# Mutating an antibody Fv against a DUF3572 protein

The target is a DUF3572 domain-containing protein from Kiloniellaceae, possibly a single domain of it.

Target sequence: MISEKEQAEQLAASALSWIAQDPDRLGRFLAICGVGPAEIRERVGDPAFMGGILDFLLAHEPDLIEFAEWAGVEPSFPMQIRPALPGGEDYHYS

Starting antibody Fv: VH: EVQLVESGGGLVQPGGSLRLSCAASEFIFSDYDMSWVRQAPGKGLEWVSVIYTDGSTDYADSVKGRFTISRDNSKNTLYLQMNSLRAEDTGVYYCARDLYYIFFYWGQGTLVTVSS VL: DIQMTQSPSSLSASVGDRVTITCQASQDIRYELNWYQQKPGKAPKLLIFDVMFSQTGVPSRFSASGSGTDFTFTISSLQPEDIATYYCHQNHSLPVTFGQGTRLEIK

This is the structural model for those sequences.
Amino acid sequence: MISEKEQAEQLAASALSWIAQDPDRLGRFLAICGVGPAEIRERVGDPAFMGGILDFLLAHEPDLIEFAEWAGVEPSFPMQIRPALPGGEDYHYS
Amino acid sequence: EVQLVESGGGLVQPGGSLRLSCAASEFIFSDYDMSWVRQAPGKGLEWVSVIYTDGSTDYADSVKGRFTISRDNSKNTLYLQMNSLRAEDTGVYYCARDLYYIFFYWGQGTLVTVSS
Amino acid sequence: DIQMTQSPSSLSASVGDRVTITCQASQDIRYELNWYQQKPGKAPKLLIFDVMFSQTGVPSRFSASGSGTDFTFTISSLQPEDIATYYCHQNHSLPVTFGQGTRLEIK
Repeated sequence: MISEKEQAEQLAASALSWIAQDPDRLGRFLAICGVGPAEIRERVGDPAFMGGILDFLLAHEPDLIEFAEWAGVEPSFPMQIRPALPGGEDYHYS
Repeated sequence: EVQLVESGGGLVQPGGSLRLSCAASEFIFSDYDMSWVRQAPGKGLEWVSVIYTDGSTDYADSVKGRFTISRDNSKNTLYLQMNSLRAEDTGVYYCARDLYYIFFYWGQGTLVTVSS
Repeated sequence: DIQMTQSPSSLSASVGDRVTITCQASQDIRYELNWYQQKPGKAPKLLIFDVMFSQTGVPSRFSASGSGTDFTFTISSLQPEDIATYYCHQNHSLPVTFGQGTRLEIK
């Protein structure tokens, strides 16, 4: 069994791949993060950045639902696992 | 899905002019930077020009001063005014939707032939 | 200007073969290297951007690697529909530039 942190990191990596497949979604993600595409590659090892990827999904319910269907996970799962990454400690659902 | 349709290509003599159009649909045109990319027959791809959402522009050195990129957001149309055409400008001209100079969507192109 | 040099210029291979195309930049472009496929008579299609992000519908047999100045595009098991010309492209600095292309044919 892999840890909750590892599960969250795998989910965030999957989410990033999914975001990058759609140029419109990618454009919104890059604008919110204030970065260009090259900075994504530099940050993919940073757990705080991975938390931010999940936050992008959690902030936009249509994306969250679409991603969950694509990834084969429950729509509630990204919220449930978010606390395992930095910046998620403030969620009251723990 | 996103559609880009170029028109206005044709045969023109050296020193002549052409105006290319690119009709955009299925996206909010005014939200995106747009580029022209060309391809000489049997050759590779060459970026020509970009127009940004704020209306500013950049050009390849080979066309600077001769070509003018513009857009009409009310008509969802990108333009390329080509003046002082040369034989080396011959090729297929593609419009492309531009994100950080990565070309995610392309039209099918319009052929420009500059020949006596 | 950044020059992009692809090798080989043309390639003939059998269905099922592993195909490798290389691209070399004249200066460090980090990971800002993209791969396009152009089938005969068609517009180019973006396959992979920034070396690592595949587009919707791109089969898993297509992959890319590299950084800095040396980049590789790989087709793990060549299929008949992969007949095309492949271009690398840098978006590190203006003018953005393409490799000369690699024409891929099936034996």

The site consists of helical stretches and adjoining loops between target L16 and E42. It offers nonpolar surface at L16, A20, P23, L26, L30, P37 and I40, along with charged residues such as D24, E39, R41 and E42.

HC and LC mark residues of the antibody's heavy and light chains, and residues without a prefix belong to the target. Numbering is sequential along each chain. All structures and outcomes here are computed, so each verdict reflects a predicted interface and not a measured affinity. Each candidate is built on and compared with the working design, the best so far, beginning with the starting Fv.

## HC Y32F and HC L99M

Q: What happens when HC Y32F in CDR-H1 is paired with HC L99M in CDR-H3?

A: The candidate is predicted to bind far worse and is dropped. In the working design, HC Y32 hydrogen-bonds to D24, and HC L99 rests against L26, G27 and L30. Phenylalanine lacks the hydroxyl, and methionine is longer and more flexible than leucine. No reliable binding geometry emerges, so the cause remains open.

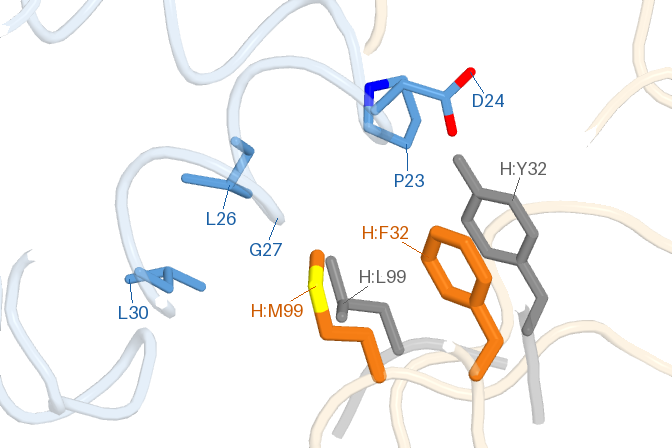
HC L99M and HC Y32F, with old side chains in gray, new ones in orange, and target P23, D24, L26, G27 and L30 in blue. In every panel, a dashed line is a polar contact in that particular model; the description keeps to bonds found in a majority of the models.

## HC Y32F and LC Y31L

Q: How does HC Y32F fare alongside LC Y31L in CDR-L1?

A: The calculation strongly disfavors the pair, and the working design stands. The mutations remove the hydroxyl that bonds to D24 and the aromatic ring that lies against R41. The candidate cannot be placed on the target with confidence, and neither mutation can be blamed alone.

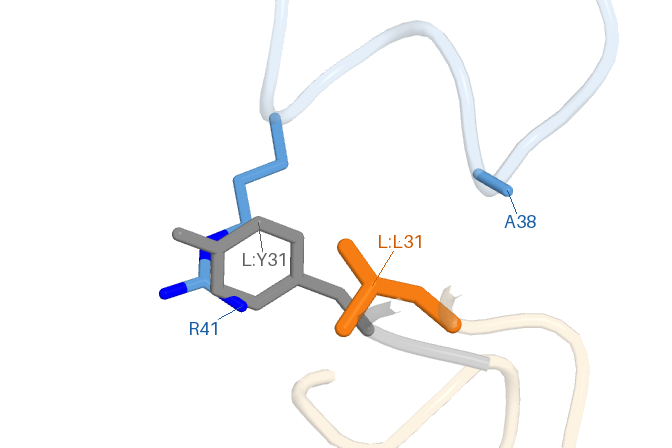
LC Y31L with target A38 and R41.

## HC R97K and LC Y31L

Q: What if LC Y31L comes with HC R97K in CDR-H3?

A: This is expected to reduce affinity and is not kept. HC R97 forms a salt bridge with D24. Lysine retains the charge but lacks arginine's broad hydrogen-bonding group, while LC Y31L again removes the ring beside R41. The modelled complex is too uncertain to show what either new residue does.

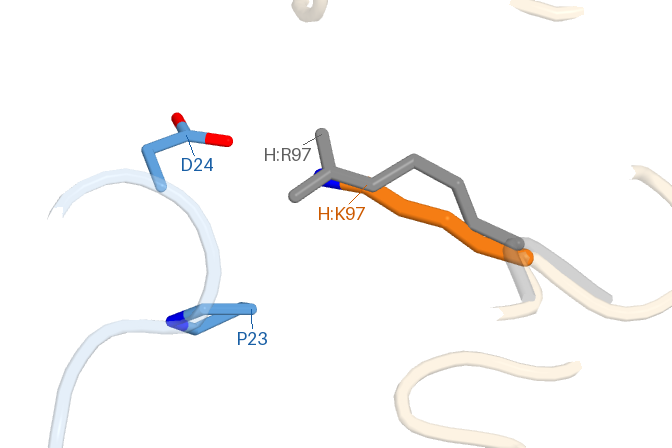
HC R97K with target P23 and D24.

## HC Y32F and LC F49I

Q: What comes of combining HC Y32F with the framework mutation LC F49I?

A: The pair is predicted to be tolerated, with no clear gain, so it is not adopted. HC F32 only grazes D24, and LC I49 has little of the original ring's contact with A20 and L26. The hydrogen bond from HC Y32 thus appears dispensable, suggesting that its loss alone does not explain the earlier setbacks.

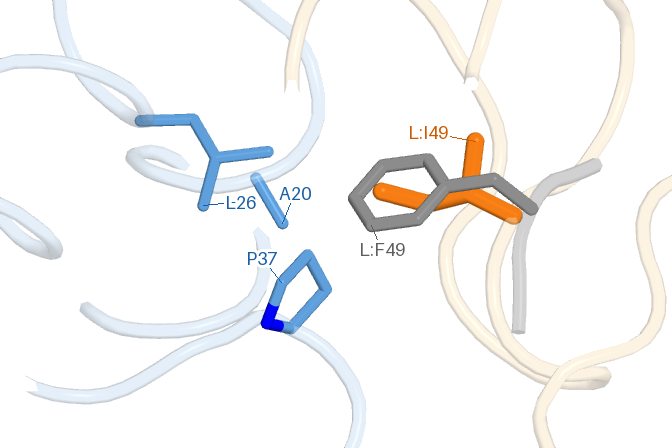
LC F49I with target A20, L26 and P37.

## LC F49V and LC V51G

Q: What is the effect of LC F49V together with LC V51G in CDR-L2?

A: It is computed to be highly unfavorable, and both are discarded. Valine has less reach than the LC F49 ring that meets A20 and L26. LC V51 has no consistent target contact, but glycine there could loosen the loop. Without a trustworthy model of this complex, both explanations are conjecture.

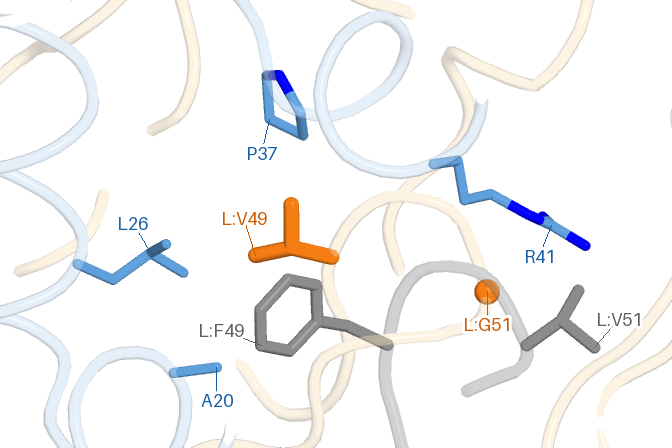
LC F49V and LC V51G with target A20, L26, P37 and R41.

## HC Y32D and HC Y100F

Q: How do HC Y32D and the CDR-H3 mutation HC Y100F affect the design?

A: The candidate is predicted to bind about as well, and the working design is unchanged. HC D32 loses contact with D24. HC F100 still covers L30, G36 and P37 but cannot make tyrosine's hydrogen bond to the V35 backbone. LC Q55 also loses its bond to the A20 backbone. These polar contacts seem to contribute little on balance.

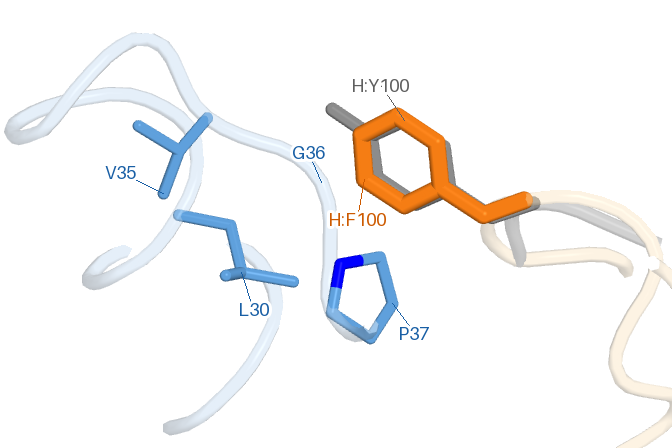
HC Y100F with target L30, V35, G36 and P37.

## LC F53W and LC T56R

Q: What do LC F53W and LC T56R do in CDR-L2?

A: They are expected to enhance affinity, and both enter the working design. Tryptophan keeps phenylalanine's contacts with L16, A20 and I40 and also reaches S17. Like the threonine before it, LC R56 hydrogen-bonds to the Q21 backbone. It also lies against Q21 and forms a salt bridge with D22, though it approaches the similarly charged R25. Broader contact plausibly outweighs that repulsion, but the credit cannot be divided.

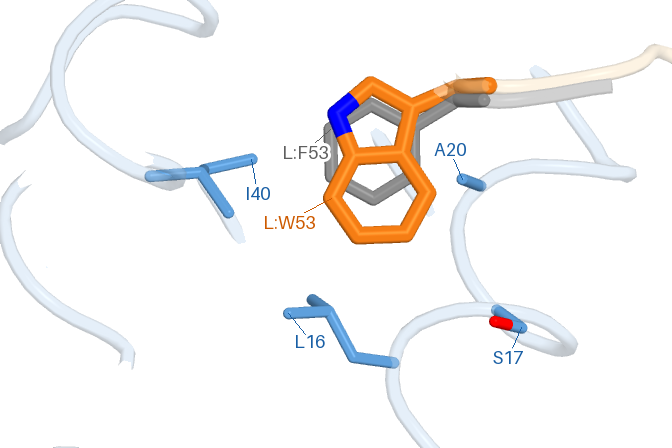
LC F53W with target L16, S17, A20 and I40.

## LC D50G and LC Q55T

Q: How does the same loop respond to LC D50G and LC Q55T?

A: The pair is predicted to be damaging and is set aside. In the working design, LC D50 and LC Q55 hydrogen-bond to the backbones of A38 and A20, respectively. Glycine makes no lasting contact, and threonine merely brushes Q21. The likely cost is giving up interactions with almost nothing in return.

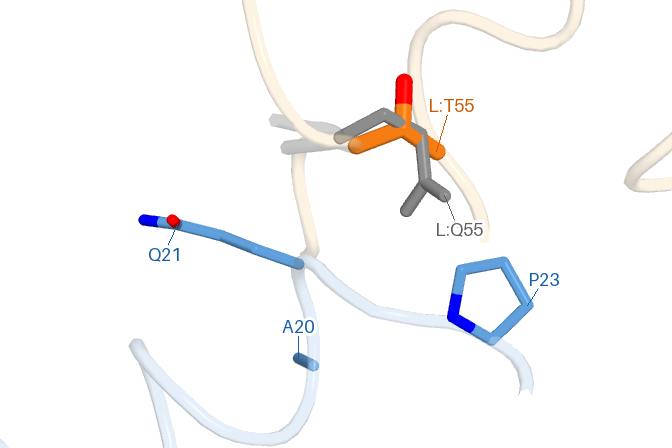
LC Q55T with target A20, Q21 and P23.

## LC Y31S and LC Q55L

Q: What follows from LC Y31S with LC Q55L?

A: This candidate is predicted to bind better and becomes the working design. LC S31 stays against R41, as tyrosine does, and adds a hydrogen bond to it. LC L55 trades the A20 backbone bond for contact with Q21 and P23, whose nonpolar ring should suit leucine. Elsewhere, HC Y100 gains packing against V35, while LC D50 loses its bond to A38. Either mutation, or both, could supply the gain.

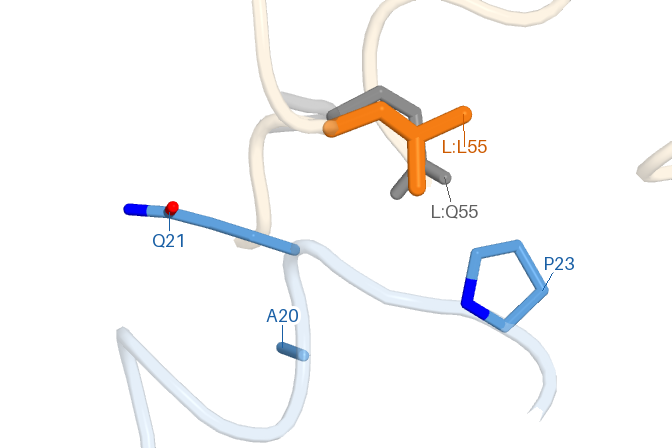
LC Q55L with target A20, Q21 and P23.

## LC W53F and LC R56T

Q: What if LC W53F and LC R56T return these positions to their starting residues?

A: The reversal is expected to reduce affinity sharply, so LC W53 and LC R56 stay. Tryptophan here touches L16, S17 and A20, whereas phenylalanine touches L16, A20 and I40. Threonine keeps hydrogen bonding to Q21 but lacks arginine's packing against it. LC S31 and LC D50 also lose hydrogen bonds to R41, suggesting that the larger pair helps seat neighboring parts of the light chain.

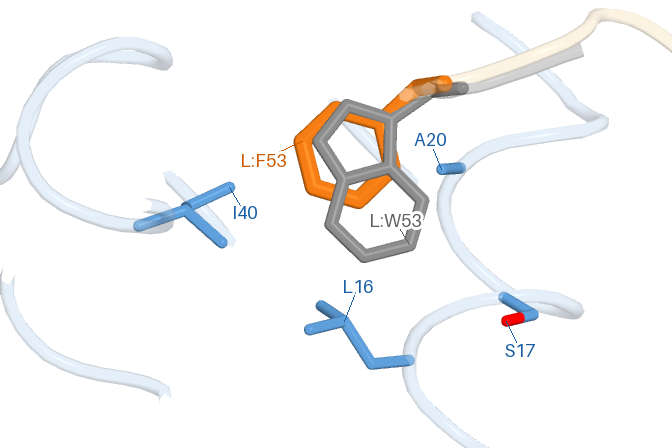
LC W53F with target L16, S17, A20 and I40.

## LC M52Q and LC W53L

Q: How do the adjacent CDR-L2 mutations LC M52Q and LC W53L fare?

A: They are predicted to be severely damaging and are rejected. Methionine lies against R41, which glutamine scarcely reaches. Leucine retains A20 but gives up tryptophan's contacts with L16 and S17. HC L99 also loses L26, and the backbone hydrogen bond between LC D50 and R41 disappears. Thinner packing across the site is a reasonable explanation.

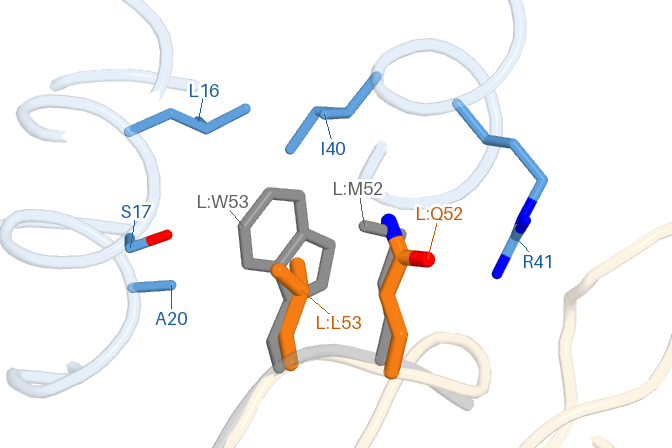
LC W53L and LC M52Q with target L16, S17, A20, I40 and R41.

## LC R30Y and LC L55Q

Q: What results from LC R30Y in CDR-L1 plus the reversal LC L55Q?

A: The combination is computed to be unfavorable and is not carried forward. Tyrosine forfeits the LC R30 salt bridge with E42 and finds no stable partner. LC Q55 regains the A20 backbone bond at the expense of leucine's contact with Q21 and P23, and HC Y100 loses its packing against V35. LC R56 gains a salt bridge with D22, apparently too little to compensate.

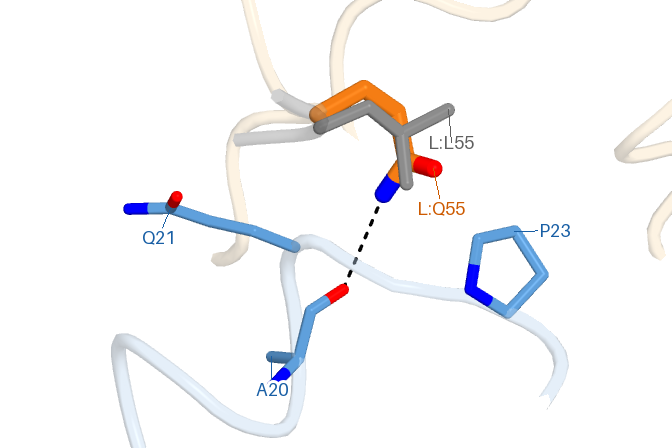
LC L55Q with target A20, Q21 and P23.

## HC R97Y and HC Y105L

Q: How does CDR-H3 respond to HC R97Y and HC Y105L?

A: The candidate is predicted to bind far worse, leaving the working design in place. HC Y97 touches P23 and hydrogen-bonds to its backbone, but the salt bridge with D24 is gone. HC L105 loses the contact that tyrosine makes with P23. Either loss could matter, and the LC R56 salt bridge with D22 again appears without rescuing the candidate.

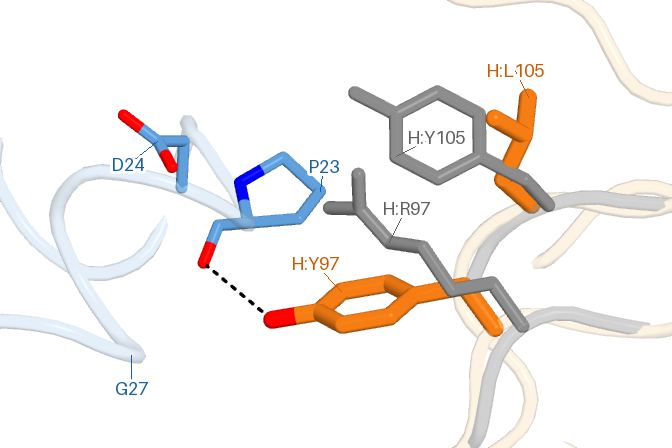
HC R97Y and HC Y105L with target P23, D24 and G27.

## HC Y101N and LC M52D

Q: What happens with HC Y101N in CDR-H3 and LC M52D?

A: The calculation favors the pair, and both join the working design. LC D52 replaces methionine's packing against R41 with a salt bridge. LC R30 gains a salt bridge with E39, LC F49 reaches P37, and LC D50 settles against A38. The LC S31 hydrogen bond to R41 and the LC W53 contact with S17 are lost. Charge pairing is a plausible source of the gain. Neither residue at HC position 101 consistently touches the target, though an indirect contribution remains possible.

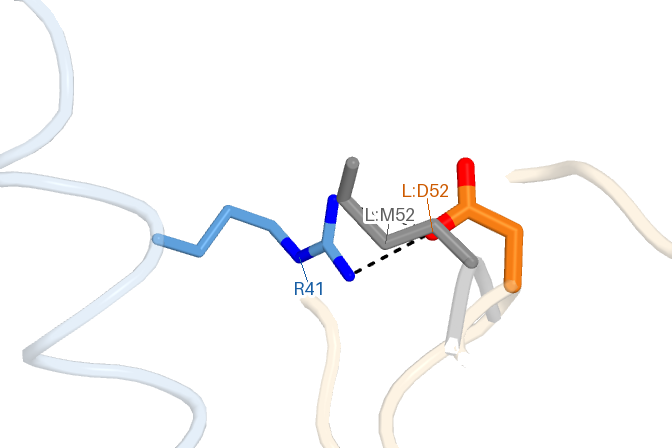
LC M52D with target R41.

## LC D52L and LC W53F

Q: What is the effect of LC D52L with LC W53F?

A: It is expected to reduce affinity, and neither mutation is kept. Leucine touches R41 but cannot pair with its charge. Phenylalanine retains L16, A20 and I40 but misses P37 and R41, which tryptophan now reaches. LC S31 regains its hydrogen bond and packing with R41, while LC R30 loses its bridge to E39 and LC D50 its packing against A38. Both the lost charge and the smaller ring may contribute.

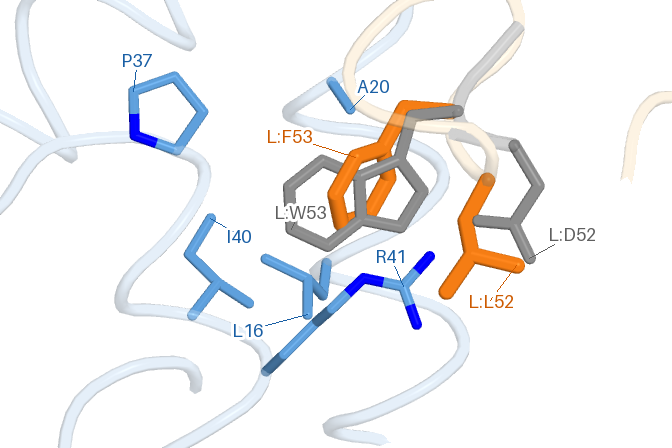
LC W53F and LC D52L with target L16, A20, P37, I40 and R41.

## The resulting design and its interface

The best design overall carries HC Y101N, LC Y31S, LC M52D, LC F53W, LC Q55L and LC T56R. It is predicted to bind far better than the starting Fv, and its interface is modelled with confidence.

Final sequences: VH: EVQLVESGGGLVQPGGSLRLSCAASEFIFSDYDMSWVRQAPGKGLEWVSVIYTDGSTDYADSVKGRFTISRDNSKNTLYLQMNSLRAEDTGVYYCARDLYNIFFYWGQGTLVTVSS VL: DIQMTQSPSSLSASVGDRVTITCQASQDIRSELNWYQQKPGKAPKLLIFDVDWSLRGVPSRFSASGSGTDFTFTISSLQPEDIATYYCHQNHSLPVTFGQGTRLEIK

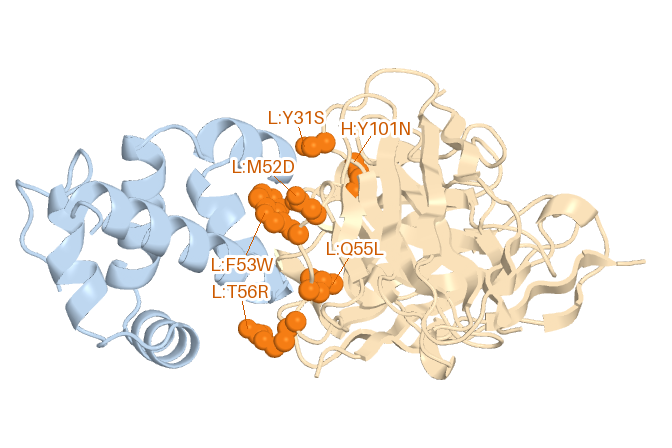
The final complex, with the target in pale blue, the antibody in pale orange and the mutated side chains as orange spheres.

On the light chain, the predictions favor a large aromatic, LC W53, against L16, A20, P37 and I40, with nonpolar LC L55 on P23 and the long LC R56 beside Q21. They also favor complementary charges: acidic LC D50 and LC D52 at R41, and basic LC R30 at E39 and E42. Small, polar LC S31 is compatible with this arrangement.

On the heavy chain, the favored designs keep HC R97 paired with D24. HC L99, HC Y100, HC F104 and HC Y105 cover the nonpolar surface formed by P23, L26, L30 and P37, while the hydroxyls of HC Y32 and HC Y100 appear optional.

Because the mutations come in pairs, preferences at single positions are inferences. With that limit, the predictions argue against smaller side chains at LC position 53, leucine at LC position 31, glycine at LC positions 50 or 51, and replacing HC R97 or LC R30.